# Designing a minibinder for a RidA family protein

The target is a RidA family protein from Gammaproteobacteria, possibly a single domain of it.

Target sequence: MTIDRYGLVNEPGRPCMSLALATDCWMTVCATAPERVPDVADQTRQVLDILDYYLEESGVSMDDGLLTAMVWLKDITDYAAMNDVWNDWIGERSAPVRCCLQANMARPEMLVEIKLIAAR

Starting binder, 68 residues: MQKLTKETLRAAFAEAADEDSDKNVWYEKETPSGKTYYFEINPSSKNPLGRKIMIAELEAMIDAMDAQ

Folding the sequences together gives this model.
């Protein structure tokens, strides 16, 4: 079994981490928005664009490869705005099993974080 | 709003699988220290592997919250 790692971060003041990794059978990716504008819909679009990049790098089927999603929101009243962007992004895909919850975020400007697990 | 427990979680996923229907369910969970979390869960009747993974992740999260 091999493990492919993507989006390596090794910079002062940031955690050492990979944004994504993949085995032969599955991958996982987790992201927040790089540009922390005070607009959850904008941050959600940025996160989903990053997730798409690594889903593609990992060879995940865009139609039915998604397995689970975890969505963390700083403020649960942002659910509708996040969910509109999410539903548009899902489009014709088979949706993953999803859990959305409110959580304290690592930085006050972070409005949303999303983790996926997908089959490859 | 339901309380999130391993039993209510597994019941929701079993119901979604049996009825071949998807619906979002809202839960709350209170930790021993008194903090309350709110969850929206979409079990997805068409994704059996995703259900197994999510149940495992959420049960681990329930255990971690019970330790708070």
């Amino acid at each position: 079994m091999t493990i492919d790692r993507y989006g390596l971060v090794n910079e002062p003041g940031r955690p050492c981490m990979s944004l994504a990794l993949a085995t032969d059978c599955w991958m996982t990716v987790c992201a927040t928005a790089p540009e922390r504008v005070p607009d959850v819909a904008d941050q959600t679009r940025q996160v989903l664009d990053i997730l798409d990049y690594y889903l593609e790098e990992s060879g995940v089927s865009m139609d039915d490869g998604l397995l689970t999603a975890m969505v963390w929101l700083k403020d649960i009243t942002d659910y509708a705005a996040m969910n509109d962007v999410w539903n548009d992004w899902i489009g014709e895909r088979s949706a993953p099993v999803r859990c959305c919850l409110q959580a304290n975020m690592a930085r006050p400007e972070m409005l949303v974080e999303i983790k996926l697990i997908a089959a490859r | 709003m339901q309380k999130l427990t391993k039993e209510t979680l597994r019941a929701a996923f079993a119901e979604a699988a049996d009825e071949d229907s998807d619906k979002n369910v809202w839960y709350e969970k209170e930790t021993p220290s008194g903090k309350t979390y709110y969850f929206e869960i979409n079990p997805s009747s068409k994704n059996p592997l995703g259900r197994k993974i999510m149940i495992a992740e959420l049960e681990a999260m329930i255990d971690a919250m019970d330790a708070q």

The site centres on the target's strand residues L67 to M70 and V97 to Q102, bordered by I76, Y79, K115 and I117. The binder meets it mainly with its second strand and second helix. All structures and binding outcomes here are computed, not measured. Each round mutates the best binder so far, called the parent sequence.

## Round 1: L49->A + G50->A + E57->Q

What do these second-helix mutations do?

Prediction: Computed binding goes down sharply. In the parent sequence, L49 rests on target L67, G50 grazes L67, T68 and V97, and E57 forms a salt bridge with K115. The mutant has no reliable placement; lost packing, crowding or lost charge could each contribute.

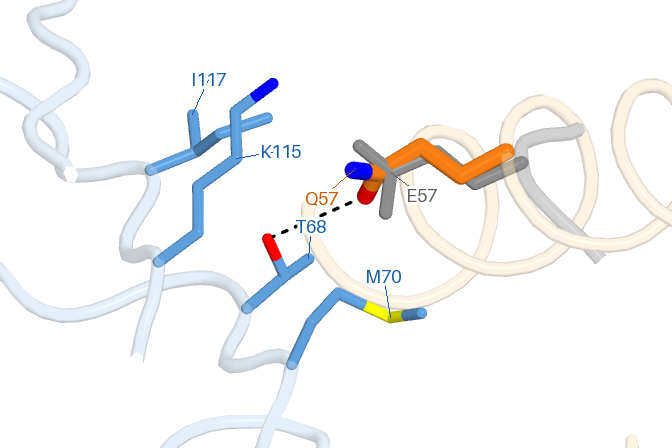
E57->Q near target T68, M70, K115 and I117, with the old side chain gray, the new one orange and target residues blue. Dashes in these pictures mark polar contacts in a single prediction; the description keeps to bonds found in a majority of the models.

## Round 2: N42->D

How does an acid fare on the second strand?

Prediction: Computed binding is essentially unchanged, and the parent sequence stays. The backbone hydrogen bond to target R98 survives, as it needs no particular side chain. Nearby contacts reshuffle, with binder S45 replacing S44 against V97.

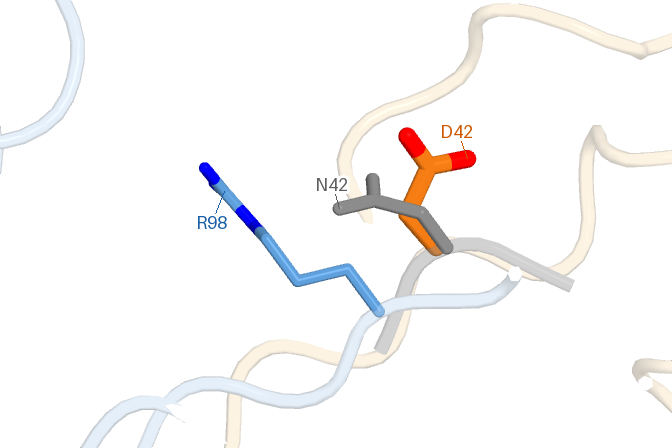
N42->D beside target R98.

## Round 3: F13->Q

What happens when this first-helix position turns polar?

Prediction: Predicted affinity decreases. F13 lies against target V97, and the model cannot place the mutant with confidence. Glutamine's amide probably suits this greasy spot poorly.

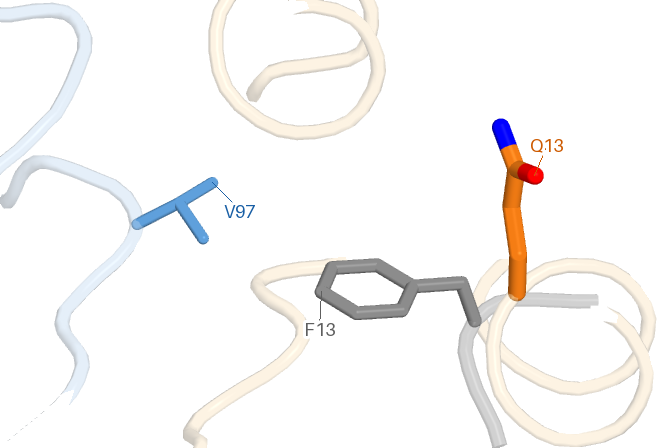
F13->Q beside target V97.

## Round 4: F13->L

And with leucine there?

Prediction: The result is a large predicted loss, again with an uncertain pose. Leucine is hydrophobic too, so both rounds suggest that the ring's size or shape matters, whether for covering target V97 or supporting the binder's fold.

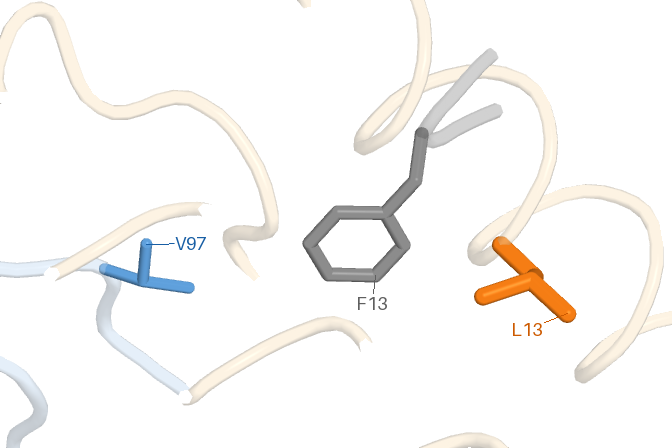
F13->L near target V97, overlaid on the parent sequence's pose.

## Round 5: K3->E + I41->V + R51->M

What follows from mutating a loop, the second strand and the second helix together?

Prediction: Computed binding goes up, and this becomes the parent sequence. Position 3 makes no lasting target contact, V41 sits on target C99 as isoleucine did, and M51 only brushes V97, as arginine did. Methionine may suit that nonpolar neighbour, but the contacts neither explain the gain nor single out a mutation.

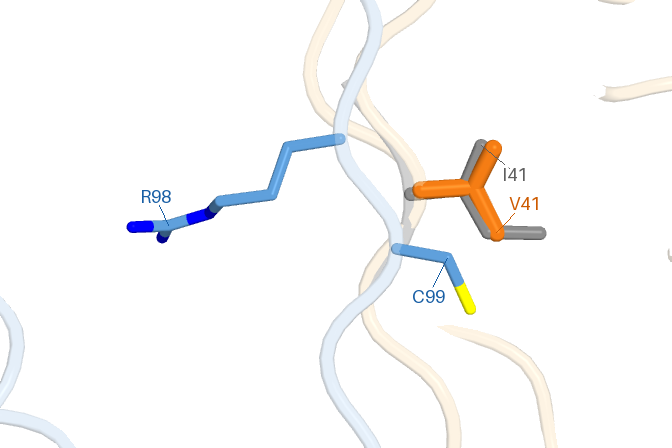
I41->V beside target R98 and C99.

## Round 6: Y38->K

How does lysine compare with tyrosine on the second strand?

Prediction: The mutant is inferior by the score. Y38 only skims target C100, L101 and Q102, while K38 makes a backbone hydrogen bond with Q102. The contacts therefore leave the loss unexplained.

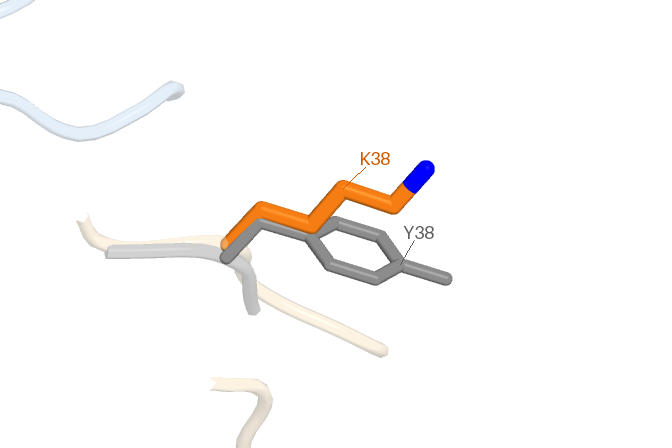
Y38->K, with no target residue near enough to draw.

## Round 7: S44->T + N47->L + E57->Q

What comes of two loop mutations plus a neutral position 57?

Prediction: Predicted affinity decreases steeply, and no dependable pose emerges. S44 grazes target V97, N47 hydrogen-bonds to the backbone of L66 and L67, and E57 pairs with K115. Leucine's side chain cannot make hydrogen bonds and glutamine cannot form a salt bridge, so either could be responsible.

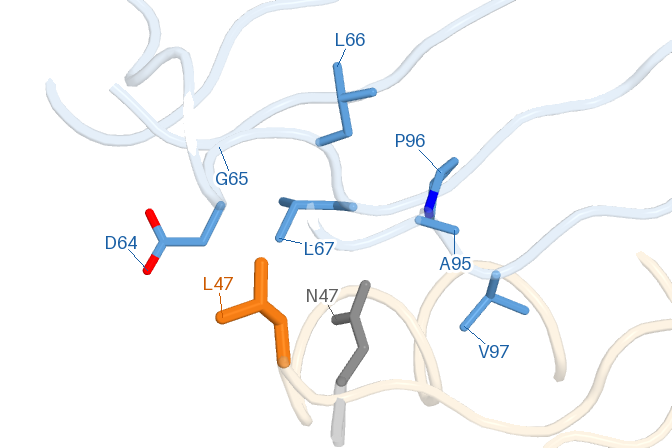
N47->L among target L66, L67, A95, P96 and V97.

## Round 8: E40->Q

What is the effect of neutralizing this strand glutamate?

Prediction: Predicted affinity holds about level, so the parent sequence stays. Q40 keeps the hydrogen bond and packing with target Y79 and the backbone bond with C100. A hydrogen bond to R98 replaces the salt bridge, suggesting that the charge is dispensable.

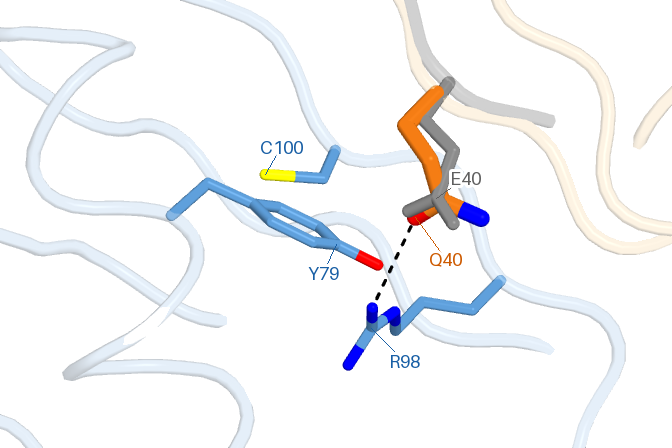
E40->Q with target Y79, R98 and C100.

## Round 9: F39->L + V41->N + I53->V

How does the interface respond to changing these hydrophobic residues?

Prediction: The binder is much less likely to bind, by the model. L39 retains target L101 and adds C99, but polar N41 hardly reaches C99, where valine sat. V53 keeps T68 while losing L67 and I117. Thinner hydrophobic coverage is a plausible cause, though no mutation is isolated.

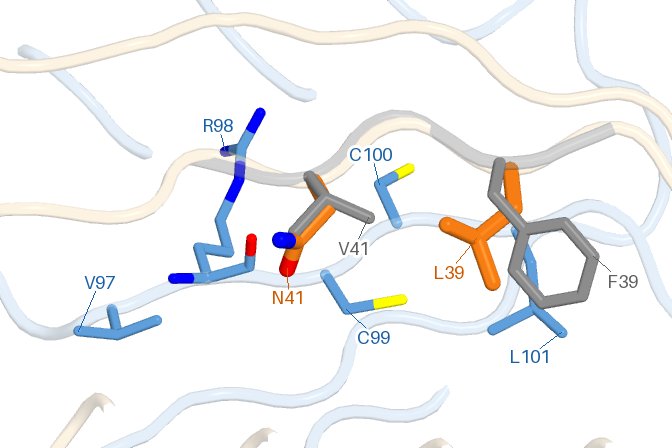
F39->L + V41->N along target V97 to L101.

## Round 10: M54->N

What does asparagine do in the middle of the second helix?

Prediction: Computed binding goes down heavily, and the pose becomes uncertain. M54 nestles among target T68, M70, V97, R98 and C99. A short, polar amide probably cannot fill that space.

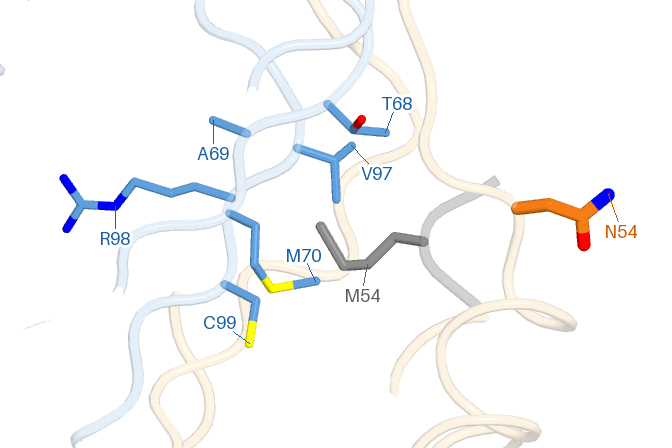
M54->N among target T68, M70 and V97 to C99, overlaid on the parent sequence's pose.

## Round 11: K35->L + Y38->F + M51->I

What happens with more hydrophobic side chains at these positions?

Prediction: This is a predicted loss. L35 gives up a faint contact with target N104, F38 and I51 touch the target as lightly as their predecessors, and binder I53 slips off L67. These small shifts identify no clear cause.

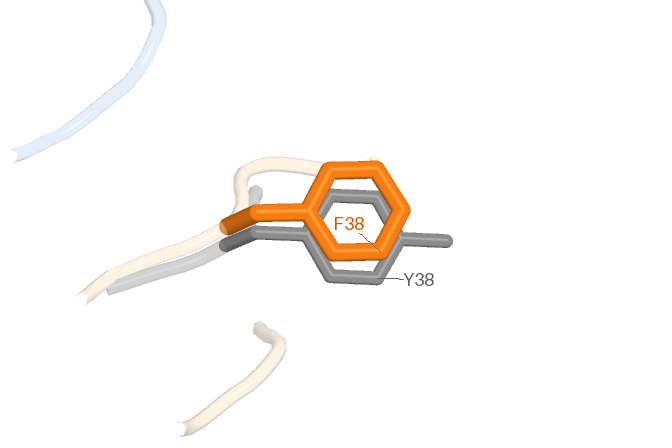
Y38->F, with no target residue within drawing range.

## Round 12: M54->T

How does threonine compare with methionine?

Prediction: The mutant is far inferior by the score and cannot be reliably positioned. Like asparagine, threonine is short and polar. Spanning target T68, M70 and V97 to C99 appears to take a long, nonpolar side chain.

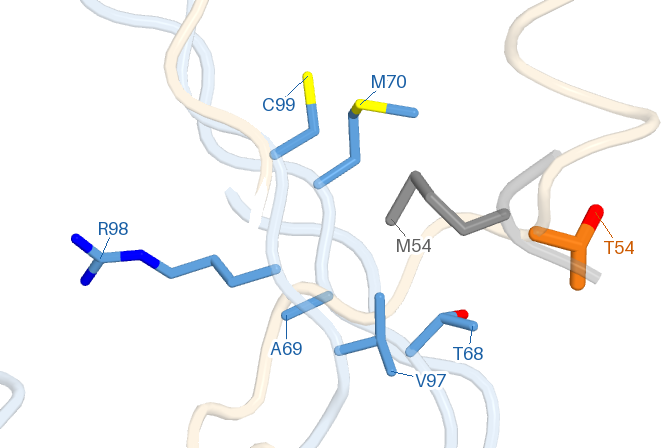
M54->T near target T68, M70 and V97 to C99, superposed on the parent sequence's pose.

## Round 13: S44->V

What does valine do in the loop after the second strand?

Prediction: Predicted affinity increases, giving a new parent sequence. Serine only grazes target V97, whereas valine packs against it. Binder M51 also settles on V97 and N42 gains a hydrogen bond to R98, although E57 leaves M70. A fuller hydrophobic cluster around V97 likely helps.

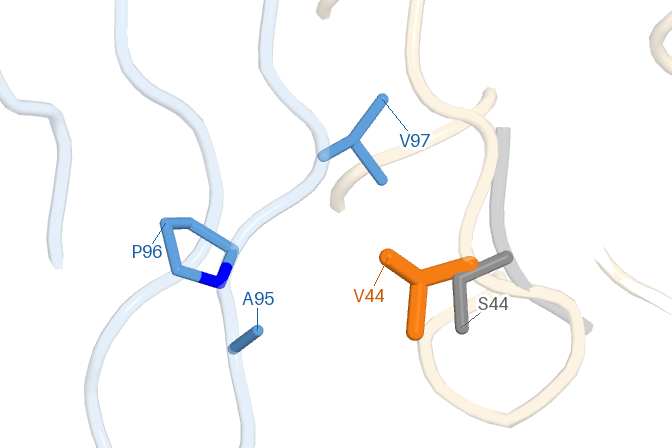
S44->V beside target A95, P96 and V97.

## Round 14: N42->D

How does this mutation fare with V44 present?

Prediction: Computed binding goes down sharply. D42 keeps the backbone bond to target R98 but loses asparagine's additional hydrogen bond and packing there, while binder V44 and N47 come off V97. Round 2's parent sequence lacked those extra R98 contacts, which may be why it tolerated the swap.

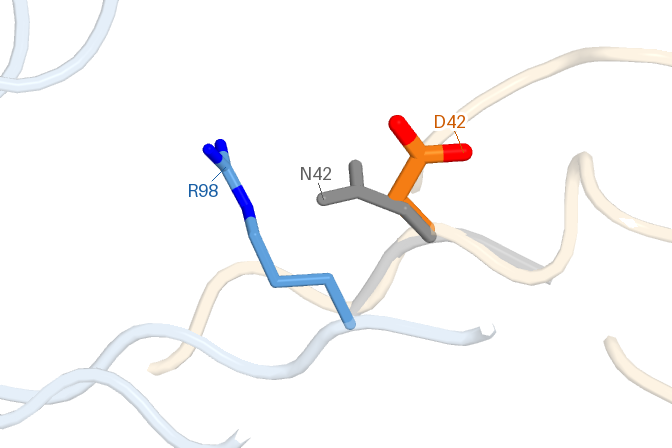
N42->D next to target R98.

## Round 15: Y37->M + Y38->L + E40->W

What follows from reworking the second strand this way?

Prediction: The outcome is a large predicted loss, with no trustworthy pose. In the parent sequence, Y37 brushes target Q102, Y38 bonds to its backbone, and E40 engages Y79, R98 and C100. Bulky tryptophan may not fit where glutamate and glutamine do, but the lost tyrosines could also matter.

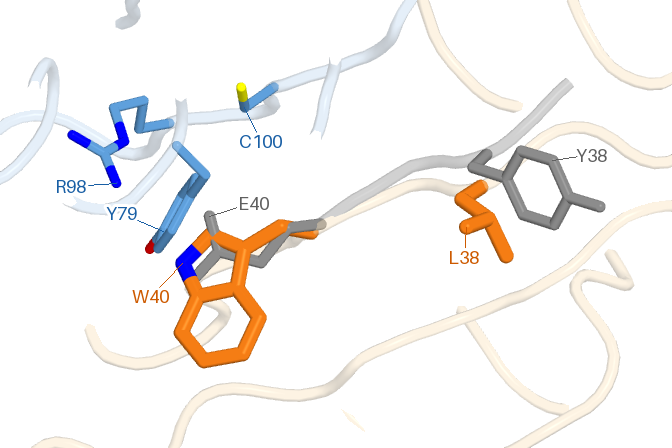
E40->W + Y38->L near target Y79, R98 and C100.

## Round 16: S21->K + M51->R + M65->L

What happens when arginine returns alongside two mutations away from the interface?

Prediction: Predicted affinity decreases greatly. Positions 21 and 65 make no lasting target contact before or after. R51 still lies on target V97, but V44 lets go of it, and the hydrogen bonds from N42 to R98 and N47 to L67 disappear. Arginine may unsettle this loop, which would fit round 5, but neither round isolates it.

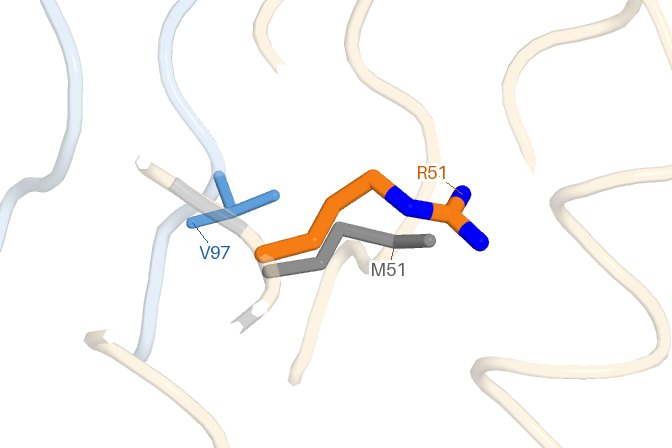
M51->R beside target V97.

## Round 17: M61->I

How does a branched side chain fare farther along the second helix?

Prediction: The binder is more likely to bind, by the model, and the mutation is kept. Both side chains only skim target M70 and L101. Elsewhere, binder Y38 gains packing on I76 and N47 loses its bond to L66's backbone, so the benefit may be indirect.

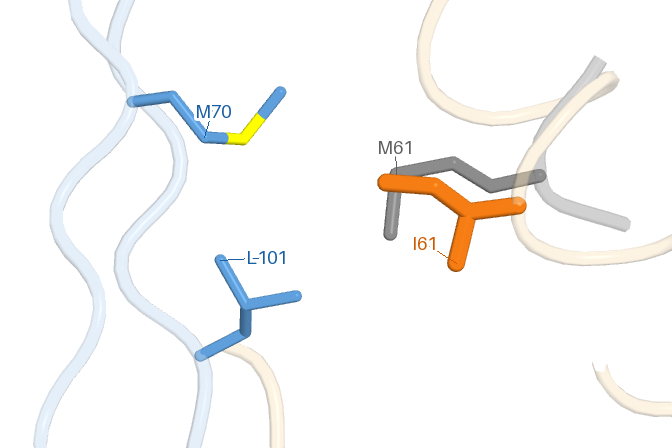
M61->I near target M70 and L101.

## What the target wants from a binder

The best design carries K3->E + I41->V + S44->V + R51->M + M61->I. It is far superior to the start by the score, and its modelled interface is confident.

Final sequence: MQELTKETLRAAFAEAADEDSDKNVWYEKETPSGKTYYFEVNPVSKNPLGMKIMIAELEAIIDAMDAQ

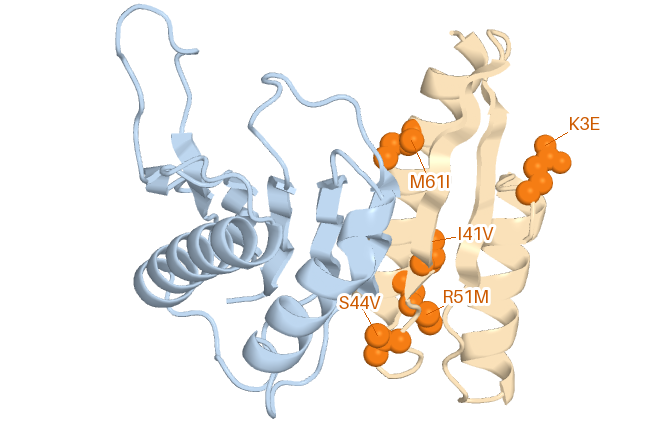
The final complex, with the target pale blue, the binder pale orange and mutated side chains as orange spheres.

The predictions favor a binder strand that pairs through Y38, E40 and N42 with the backbone of target Q102, C100 and R98. Position 40 accepts glutamate or glutamine beside target Y79 and R98, while 42 prefers asparagine in the V44 background.

They also favor hydrophobic cover: binder F13, V44 and M51 around target V97, V41 on C99, I53 on T68 and I117, and the long M54 across the centre, with isoleucine at 61. Binder N47's bond to the target backbone and E57's salt bridge with K115 look worth keeping, though they are only tested in combination.

The clearest changes to avoid, by the model, are short polar residues at 54, glutamine or leucine at 13, lysine at 38, and aspartate at 42 once asparagine makes its extra contacts with target R98.